# Substitutions in a nanobody against a Bradyrhizobium DUF1488 protein

The target was a DUF1488 domain-containing protein from Bradyrhizobium, possibly a single domain of the full protein.

Target sequence: MTLTSGRFISHEYDRMIVRFSMHDGAREVPCAISTSAMDYLERGPQVRPEQREAQFTRLRDRIEARAASKYRATEFEGTPPGIVLRGIDFRP

Starting nanobody sequence: QLQLVESGGGLVQAGGSLRLSCTASGSTLFMGWFRQGPGKEREFVAYIYVESGNTYYADSVKGRFTISRDNAKNTLYLQMNSLKSEDTAVYYCAAHIDDDDMEPVWGKGTRVTVSS

Computed backbone of the complex, before any changes:
Amino acid sequence: MTLTSGRFISHEYDRMIVRFSMHDGAREVPCAISTSAMDYLERGPQVRPEQREAQFTRLRDRIEARAASKYRATEFEGTPPGIVLRGIDFRP
Amino acid sequence: QLQLVESGGGLVQAGGSLRLSCTASGSTLFMGWFRQGPGKEREFVAYIYVESGNTYYADSVKGRFTISRDNAKNTLYLQMNSLKSEDTAVYYCAAHIDDDDMEPVWGKGTRVTVSS
Repeated sequence: MTLTSGRFISHEYDRMIVRFSMHDGAREVPCAISTSAMDYLERGPQVRPEQREAQFTRLRDRIEARAASKYRATEFEGTPPGIVLRGIDFRP
Repeated sequence: QLQLVESGGGLVQAGGSLRLSCTASGSTLFMGWFRQGPGKEREFVAYIYVESGNTYYADSVKGRFTISRDNAKNTLYLQMNSLKSEDTAVYYCAAHIDDDDMEPVWGKGTRVTVSS
């Protein structure tokens, strides 16, 4: 595992994502996960927008493990390049 | 390509009501209303999850605005009651097609002006 934990950054309502960071040594790696992916990982009542940070925190280990695997596979997206997690990243 | 067409904006006196509509040209996962007041950044107003029907509102509009959807017509509504001058803004409809779509489709907007 080459990435270490970073921080929750924001819930972007219009994009329906949670942004977070991870680190490769001193390098900050920008990351995002769709709210749909988080809902797939945590079945239950519909999560309210203000609860998305708490939801991320509950799922952090699973989210960060998947981000680390994409990082090792060099599956980067965006500008600046980072890790983007969607529902498909967690389905068999 | 998904298209969104808003309507229903206009001039209304404070305390009045107005109903906005947004018709989508295809299926959506999520639809919502955002607004941008003069000199302000665009802000969230309300959204609805299409399949569940669950709704959420910004604190500034709770109890005054109601979001709803007619699934047969692919039409989103925003009923705005007890309007205040601070509700003056261009109102935008936004939609997502599915969970892989992180860039919403935006309508052109409809202007609401609340006079005192």

The site on the target included a loop and strand running from Tyr13 to Ile17. On one side lay Gln46 to Arg52, a loop leading into a helix, and on the other lay Ser34, Ser36 and Val84 to Gly87. Numbering is sequential along each chain and follows no antibody scheme.

All structures and binding outcomes here were computed, and none was checked by experiment. Each mutant was built from and compared with the working design, the best sequence up to that point.

## Histidine 96 to tryptophan

In the binder's CDR3 loop, His96 hydrogen-bonded to the backbone of target Asp14 and rested against Arg15 and Met16. With histidine 96 changed to tryptophan, the binder was expected to bind far less tightly. No reliable binding pose emerged. The larger ring probably could not fit against the target while preserving the hydrogen bond.

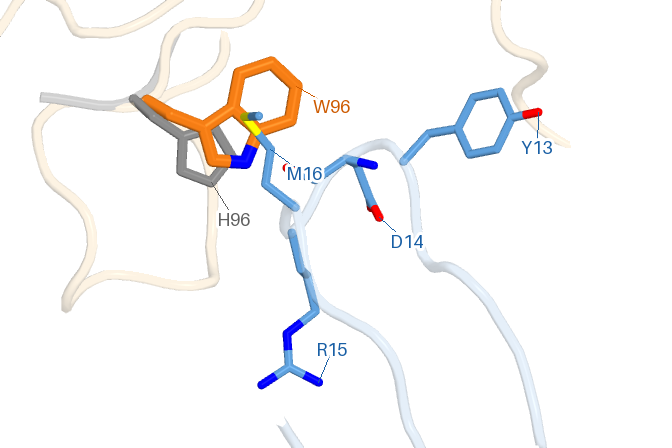
Histidine 96 (gray) to tryptophan (orange), laid onto the earlier pose, with target Tyr13, Asp14, Arg15 and Met16 in blue. Throughout, dashed lines are the polar contacts of just the one model drawn; a bond that most other predictions lack is treated as absent in the text.

## Aspartate 99 to alanine

Consider aspartate 99 to alanine, at a binder position that touched target Ser36 and formed a salt bridge with Arg91. The substitution severely hurt predicted binding, and the mutant could not be placed with confidence. Losing the acidic group beside this polar, partly basic surface was a plausible cause.

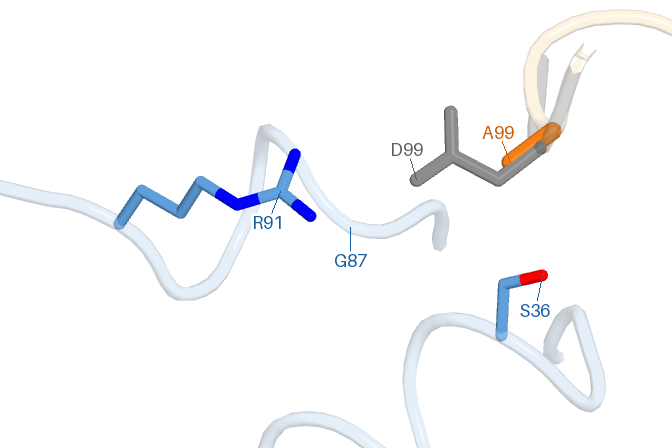
Aspartate 99 to alanine, laid onto the earlier pose, with target Ser36, Gly87 and Arg91.

## Tyrosine 56 to aspartate and aspartate 99 to isoleucine

Binder Tyr56 lay across target Gln46, Arg48 and Pro49, while binder Asp99 met Ser36 and Arg91. When tyrosine 56 to aspartate and aspartate 99 to isoleucine were introduced, the prediction was much looser binding. The bound arrangement was uncertain. One substitution removed a broad aromatic surface and the other a charge, and either could have been responsible.

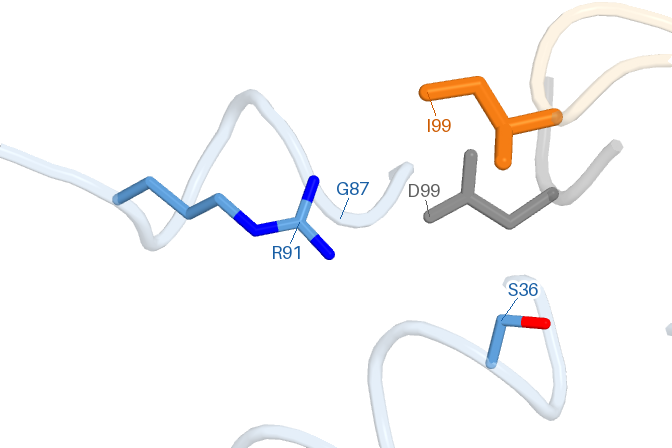
Aspartate 99 to isoleucine, laid onto the earlier pose, with target Ser36, Gly87 and Arg91.

## Leucine 29 to glutamate

Leu29, in the binder's CDR1 loop, made no lasting contact with the target. For the leucine 29 to glutamate mutant, the computed affinity improved, and Glu29 entered the working design. The glutamate had no steady partner on the target either, so the contacts did not explain the gain.

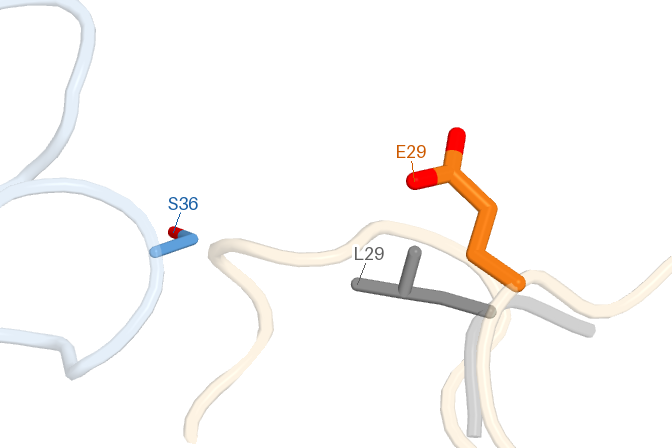
Leucine 29 to glutamate, with target Ser36.

## Methionine 102 to aspartate

Binder Met102 hydrogen-bonded through its backbone to target Arg15 and nestled against Ile17, Ser34 and Val84. When methionine 102 to aspartate was modelled, it came out far behind the working design. No dependable pose was found. A short, charged side chain was probably a poor match for the hydrophobic surface of Ile17 and Val84.

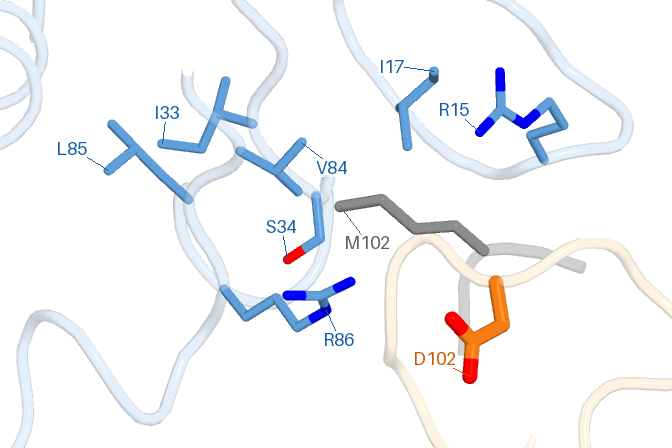
Methionine 102 to aspartate, laid onto the earlier pose, with target residues including Arg15, Ile17, Ser34 and Val84.

## Phenylalanine 30 to leucine

Binder Phe30 leaned on target Met16. With phenylalanine 30 changed to leucine, the binder was expected to bind more tightly, and the substitution was carried forward. Leu30 still met Met16, although binder Tyr49 lost its contact with that residue. A smaller hydrophobic side chain may have fitted more comfortably, but the contacts alone did not show why.

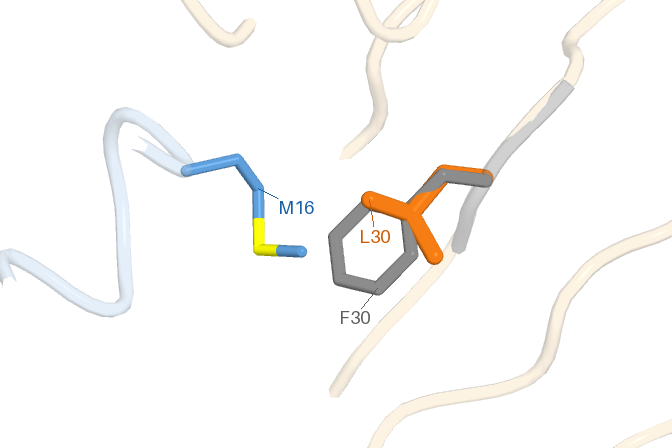
Phenylalanine 30 to leucine, with target Met16.

## Tyrosine 47 to arginine and tyrosine 49 to phenylalanine

Take tyrosine 47 to arginine together with tyrosine 49 to phenylalanine. Binder Tyr47 lay against target Met16 and Pro49, and binder Tyr49 touched and hydrogen-bonded to Gln46. The pair badly hurt predicted binding and left no trustworthy pose. Arginine brought charge to a nonpolar patch, and phenylalanine lacked the hydroxyl for a hydrogen bond, but their effects could not be separated.

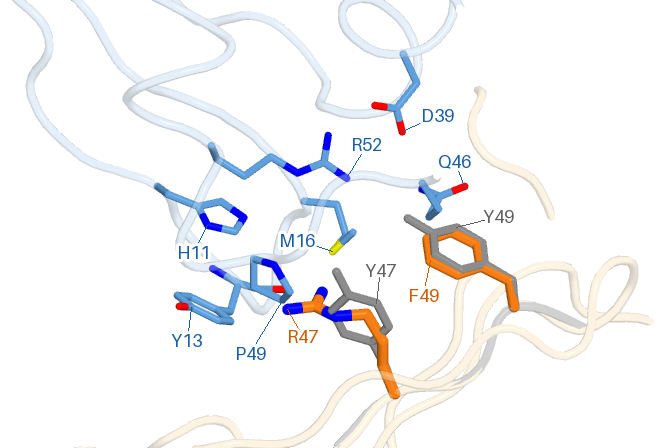
Tyrosine 47 to arginine and tyrosine 49 to phenylalanine, laid onto the earlier pose, with target residues including Met16, Gln46, Pro49 and Arg52.

## Tyrosine 56 to glutamate and aspartate 100 to threonine

Binder Tyr56 still covered target Gln46, Arg48 and Pro49. Binder Asp100 sat against target Arg86 and hydrogen-bonded to Ser34, Ser36 and the backbone of Gly87. Introducing tyrosine 56 to glutamate and aspartate 100 to threonine gave much looser predicted binding, with no well-defined complex. Threonine probably could not reproduce the carboxylate's hydrogen bonds, though losing the aromatic ring may have mattered as much.

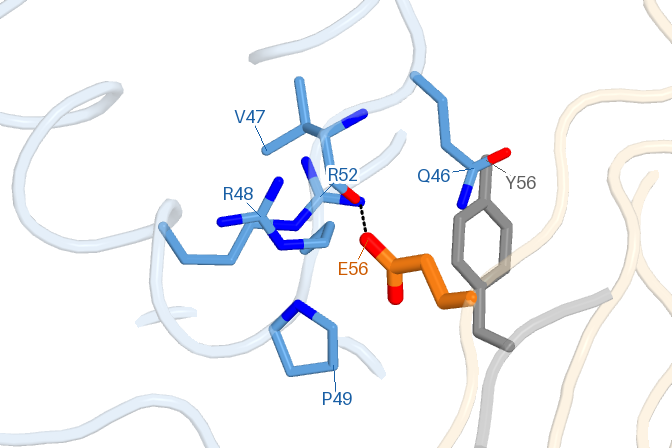
Tyrosine 56 to glutamate, with target Gln46, Val47, Arg48, Pro49 and Arg52.

## Glutamate 51 to glycine

Glu51, in the binder's CDR2 loop, had no consistent contact with the target. For the glutamate 51 to glycine mutant, the predicted affinity held roughly steady. Glycine made no lasting contact either, suggesting that this side chain contributed little. The working design kept Glu51.

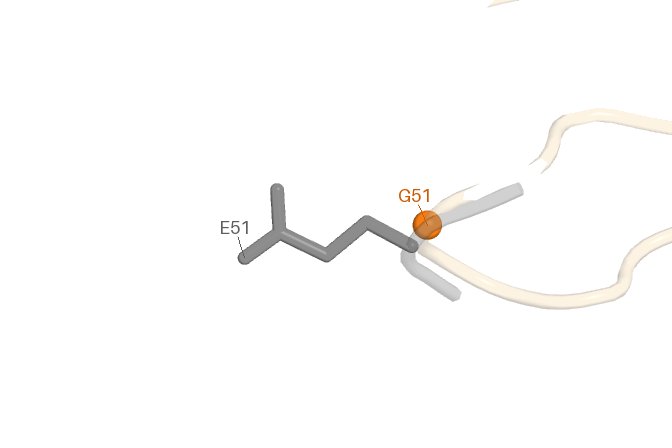
Glutamate 51 to glycine, with no target residue close enough to be drawn.

## Aspartate 99 to serine and methionine 102 to tryptophan

Binder Asp99 now only grazed target Ser36, while binder Met102 retained its contacts with Arg15, Ile17, Ser34 and Val84. When aspartate 99 to serine and methionine 102 to tryptophan were modelled together, the mutant fell far behind the working design. Its placement was unreliable. Rigid tryptophan may have been too bulky for methionine's niche, and the missing acid may also have contributed.

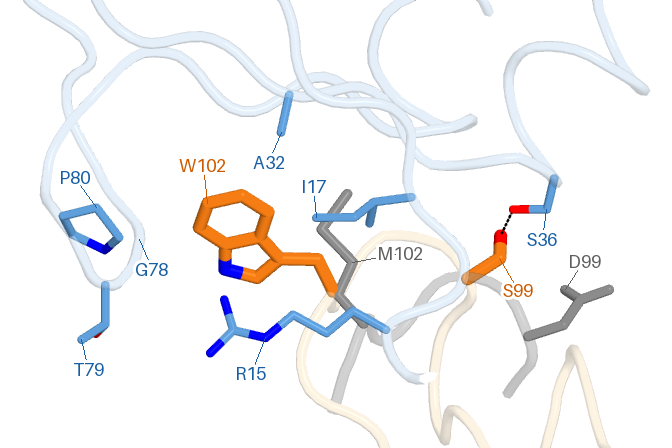
Methionine 102 to tryptophan and aspartate 99 to serine, with target residues including Arg15, Ile17 and Ser36.

## Leucine 30 to valine and aspartate 99 to glutamate

Binder Leu30 touched target Met16, and binder Asp99 just brushed Ser36. With leucine 30 changed to valine and aspartate 99 to glutamate, the binder was expected to bind more tightly, and both joined the working design.

Val30 kept the Met16 contact, and Glu99 settled against Ser36. Elsewhere in the binder, Tyr49 regained Met16, while Tyr56 stopped packing against Gln46. Glutamate may have helped by carrying the same charge farther, and valine by leaving room around Met16, but neither was tried alone.

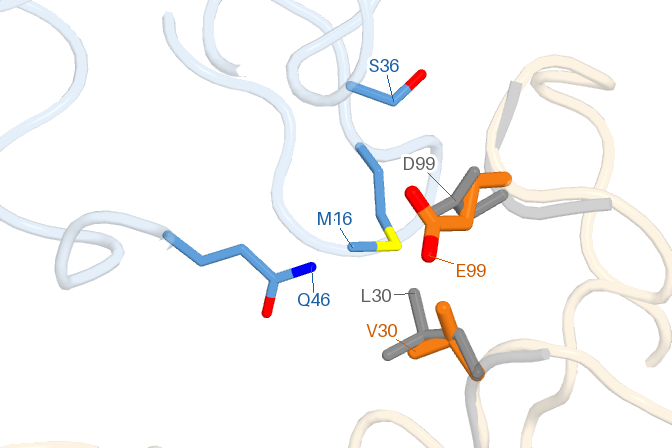
Aspartate 99 to glutamate and leucine 30 to valine, with target Met16, Ser36 and Gln46.

## Tyrosine 49 to asparagine

Now consider tyrosine 49 to asparagine, where the binder's ring spanned target Met16 and Gln46. The substitution greatly hurt predicted binding. Asn49 made no stable contact with the target, and binder Tyr56 traded a hydrogen bond to the Gln46 backbone for packing against that residue. Asparagine was probably too short to fill the ring's place.

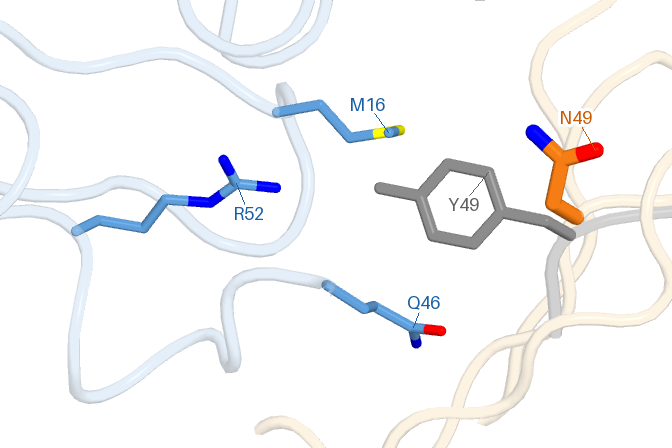
Tyrosine 49 to asparagine, with target Met16, Gln46 and Arg52.

## Glutamate 103 to aspartate

Binder Glu103 formed a salt bridge with target Arg15. When glutamate 103 to aspartate was introduced, predicted binding stayed about the same. The shorter acid scarcely reached Arg15, while binder Tyr49 gained a hydrogen bond to target Arg52. The salt bridge may have been worth little, or the new bond may have offset its loss. Glu103 was retained.

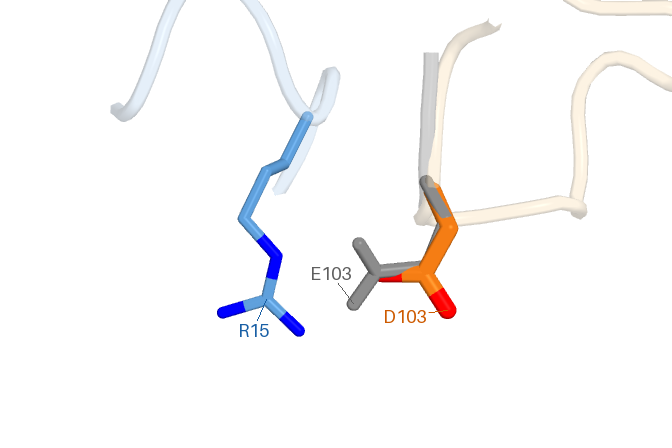
Glutamate 103 to aspartate, with target Arg15.

## Tyrosine 49 to tryptophan and asparagine 54 to leucine

Binder Tyr49 rested on target Met16 and Gln46, and binder Asn54 lightly touched Gln46. For the mutant combining tyrosine 49 to tryptophan with asparagine 54 to leucine, the computed affinity declined sharply.

Trp49 kept both partners, and Leu54 pressed against Gln46. Binder Tyr56 lost its hydrogen bond to the Gln46 backbone and gained one to target Glu50. The added bulk may have displaced Tyr56, but the contacts did not readily explain so large a decline.

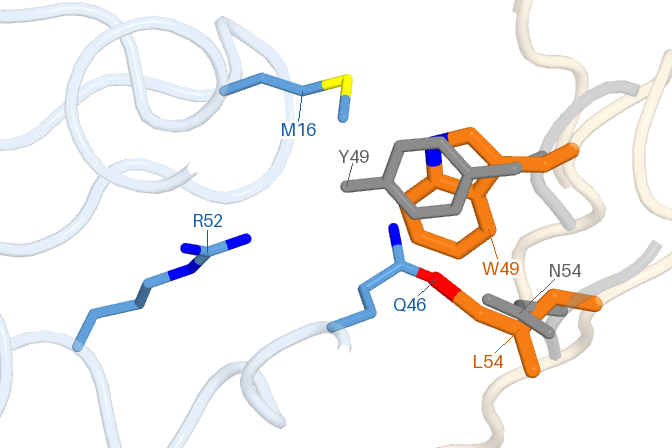
Tyrosine 49 to tryptophan and asparagine 54 to leucine, with target Met16, Gln46 and Arg52.

## Histidine 96 to valine

Binder His96 still bonded to the backbone of target Asp14 and touched Arg15 and Met16. When histidine 96 to valine was modelled, it landed far behind the working design, without a credible pose. Valine's side chain could not supply that hydrogen bond. Since larger and smaller replacements both fared poorly, the site probably favored histidine's combination of shape and polarity.

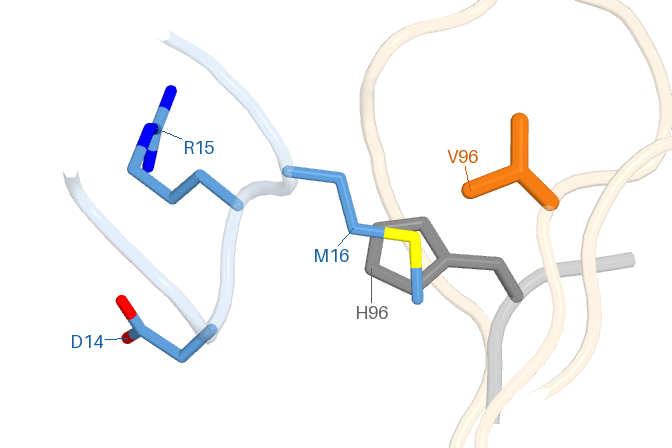
Histidine 96 to valine, with target Asp14, Arg15 and Met16.

## Valine 30 to arginine

Binder Val30 sat against target Met16. With valine 30 changed to arginine, the binder was expected to bind much less tightly.

Arg30 kept Met16 and added a hydrogen bond to target Thr35. However, binder His96 and Pro104 both lost their packing against target Arg15, and binder Tyr56 exchanged its hydrogen bond to the Gln46 backbone for simple contact. The long, charged side chain apparently disturbed more than its new bond repaid.

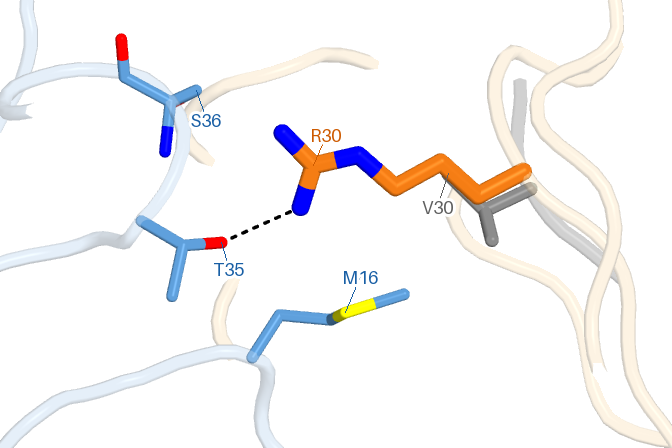
Valine 30 to arginine, with target Met16, Thr35 and Ser36.

## The resulting design and what the predictions favored

The best design overall combined leucine 29 to glutamate, phenylalanine 30 to valine and aspartate 99 to glutamate. It was predicted to bind far better than the start, with a confidently modelled interface.

Final nanobody sequence: QLQLVESGGGLVQAGGSLRLSCTASGSTEVMGWFRQGPGKEREFVAYIYVESGNTYYADSVKGRFTISRDNAKNTLYLQMNSLKSEDTAVYYCAAHIDEDDMEPVWGKGTRVTVSS

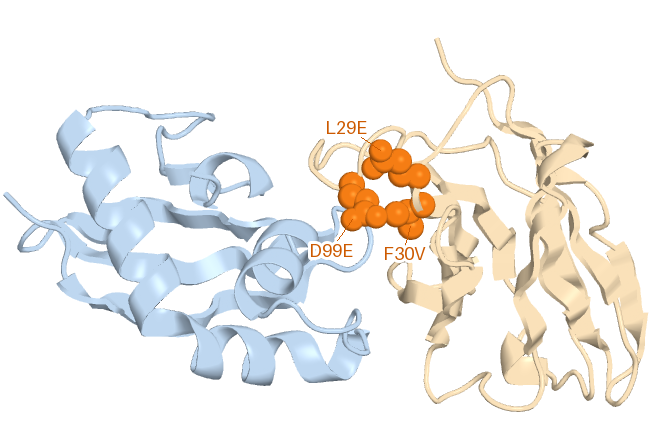
The whole final complex, with the target pale blue, the binder pale orange and the side chains that differ from the start as orange spheres.

Around target Met16, the predictions favored a compact hydrophobic residue at binder position 30, tyrosines at 47 and 49, and a histidine at 96 that reached the Asp14 backbone. Binder Phe34, Phe44, Pro104 and Trp106 covered the target loop from Tyr13 to Arg15, and binder Lys62 paired with target Glu50, though none of these was varied.

On the flanks, the predictions favored flexible, hydrophobic Met102 against target Ile17 and Val84, and an acid at binder position 99 beside target Ser36. Binder Asp100 supplied a network of hydrogen bonds, and binder Tyr56 laid a ring over target Arg48 and Pro49, although the evidence for these two, as for Tyr47, came only from paired substitutions. Glutamate was preferred to leucine at position 29 for no evident contact reason, while positions 51 and 103 tolerated the changes tried.

The predictions argued against placing charge on the hydrophobic patches, removing the acid at position 99, shortening Tyr49 or adding bulk around target Met16, even when that bulk brought a new contact.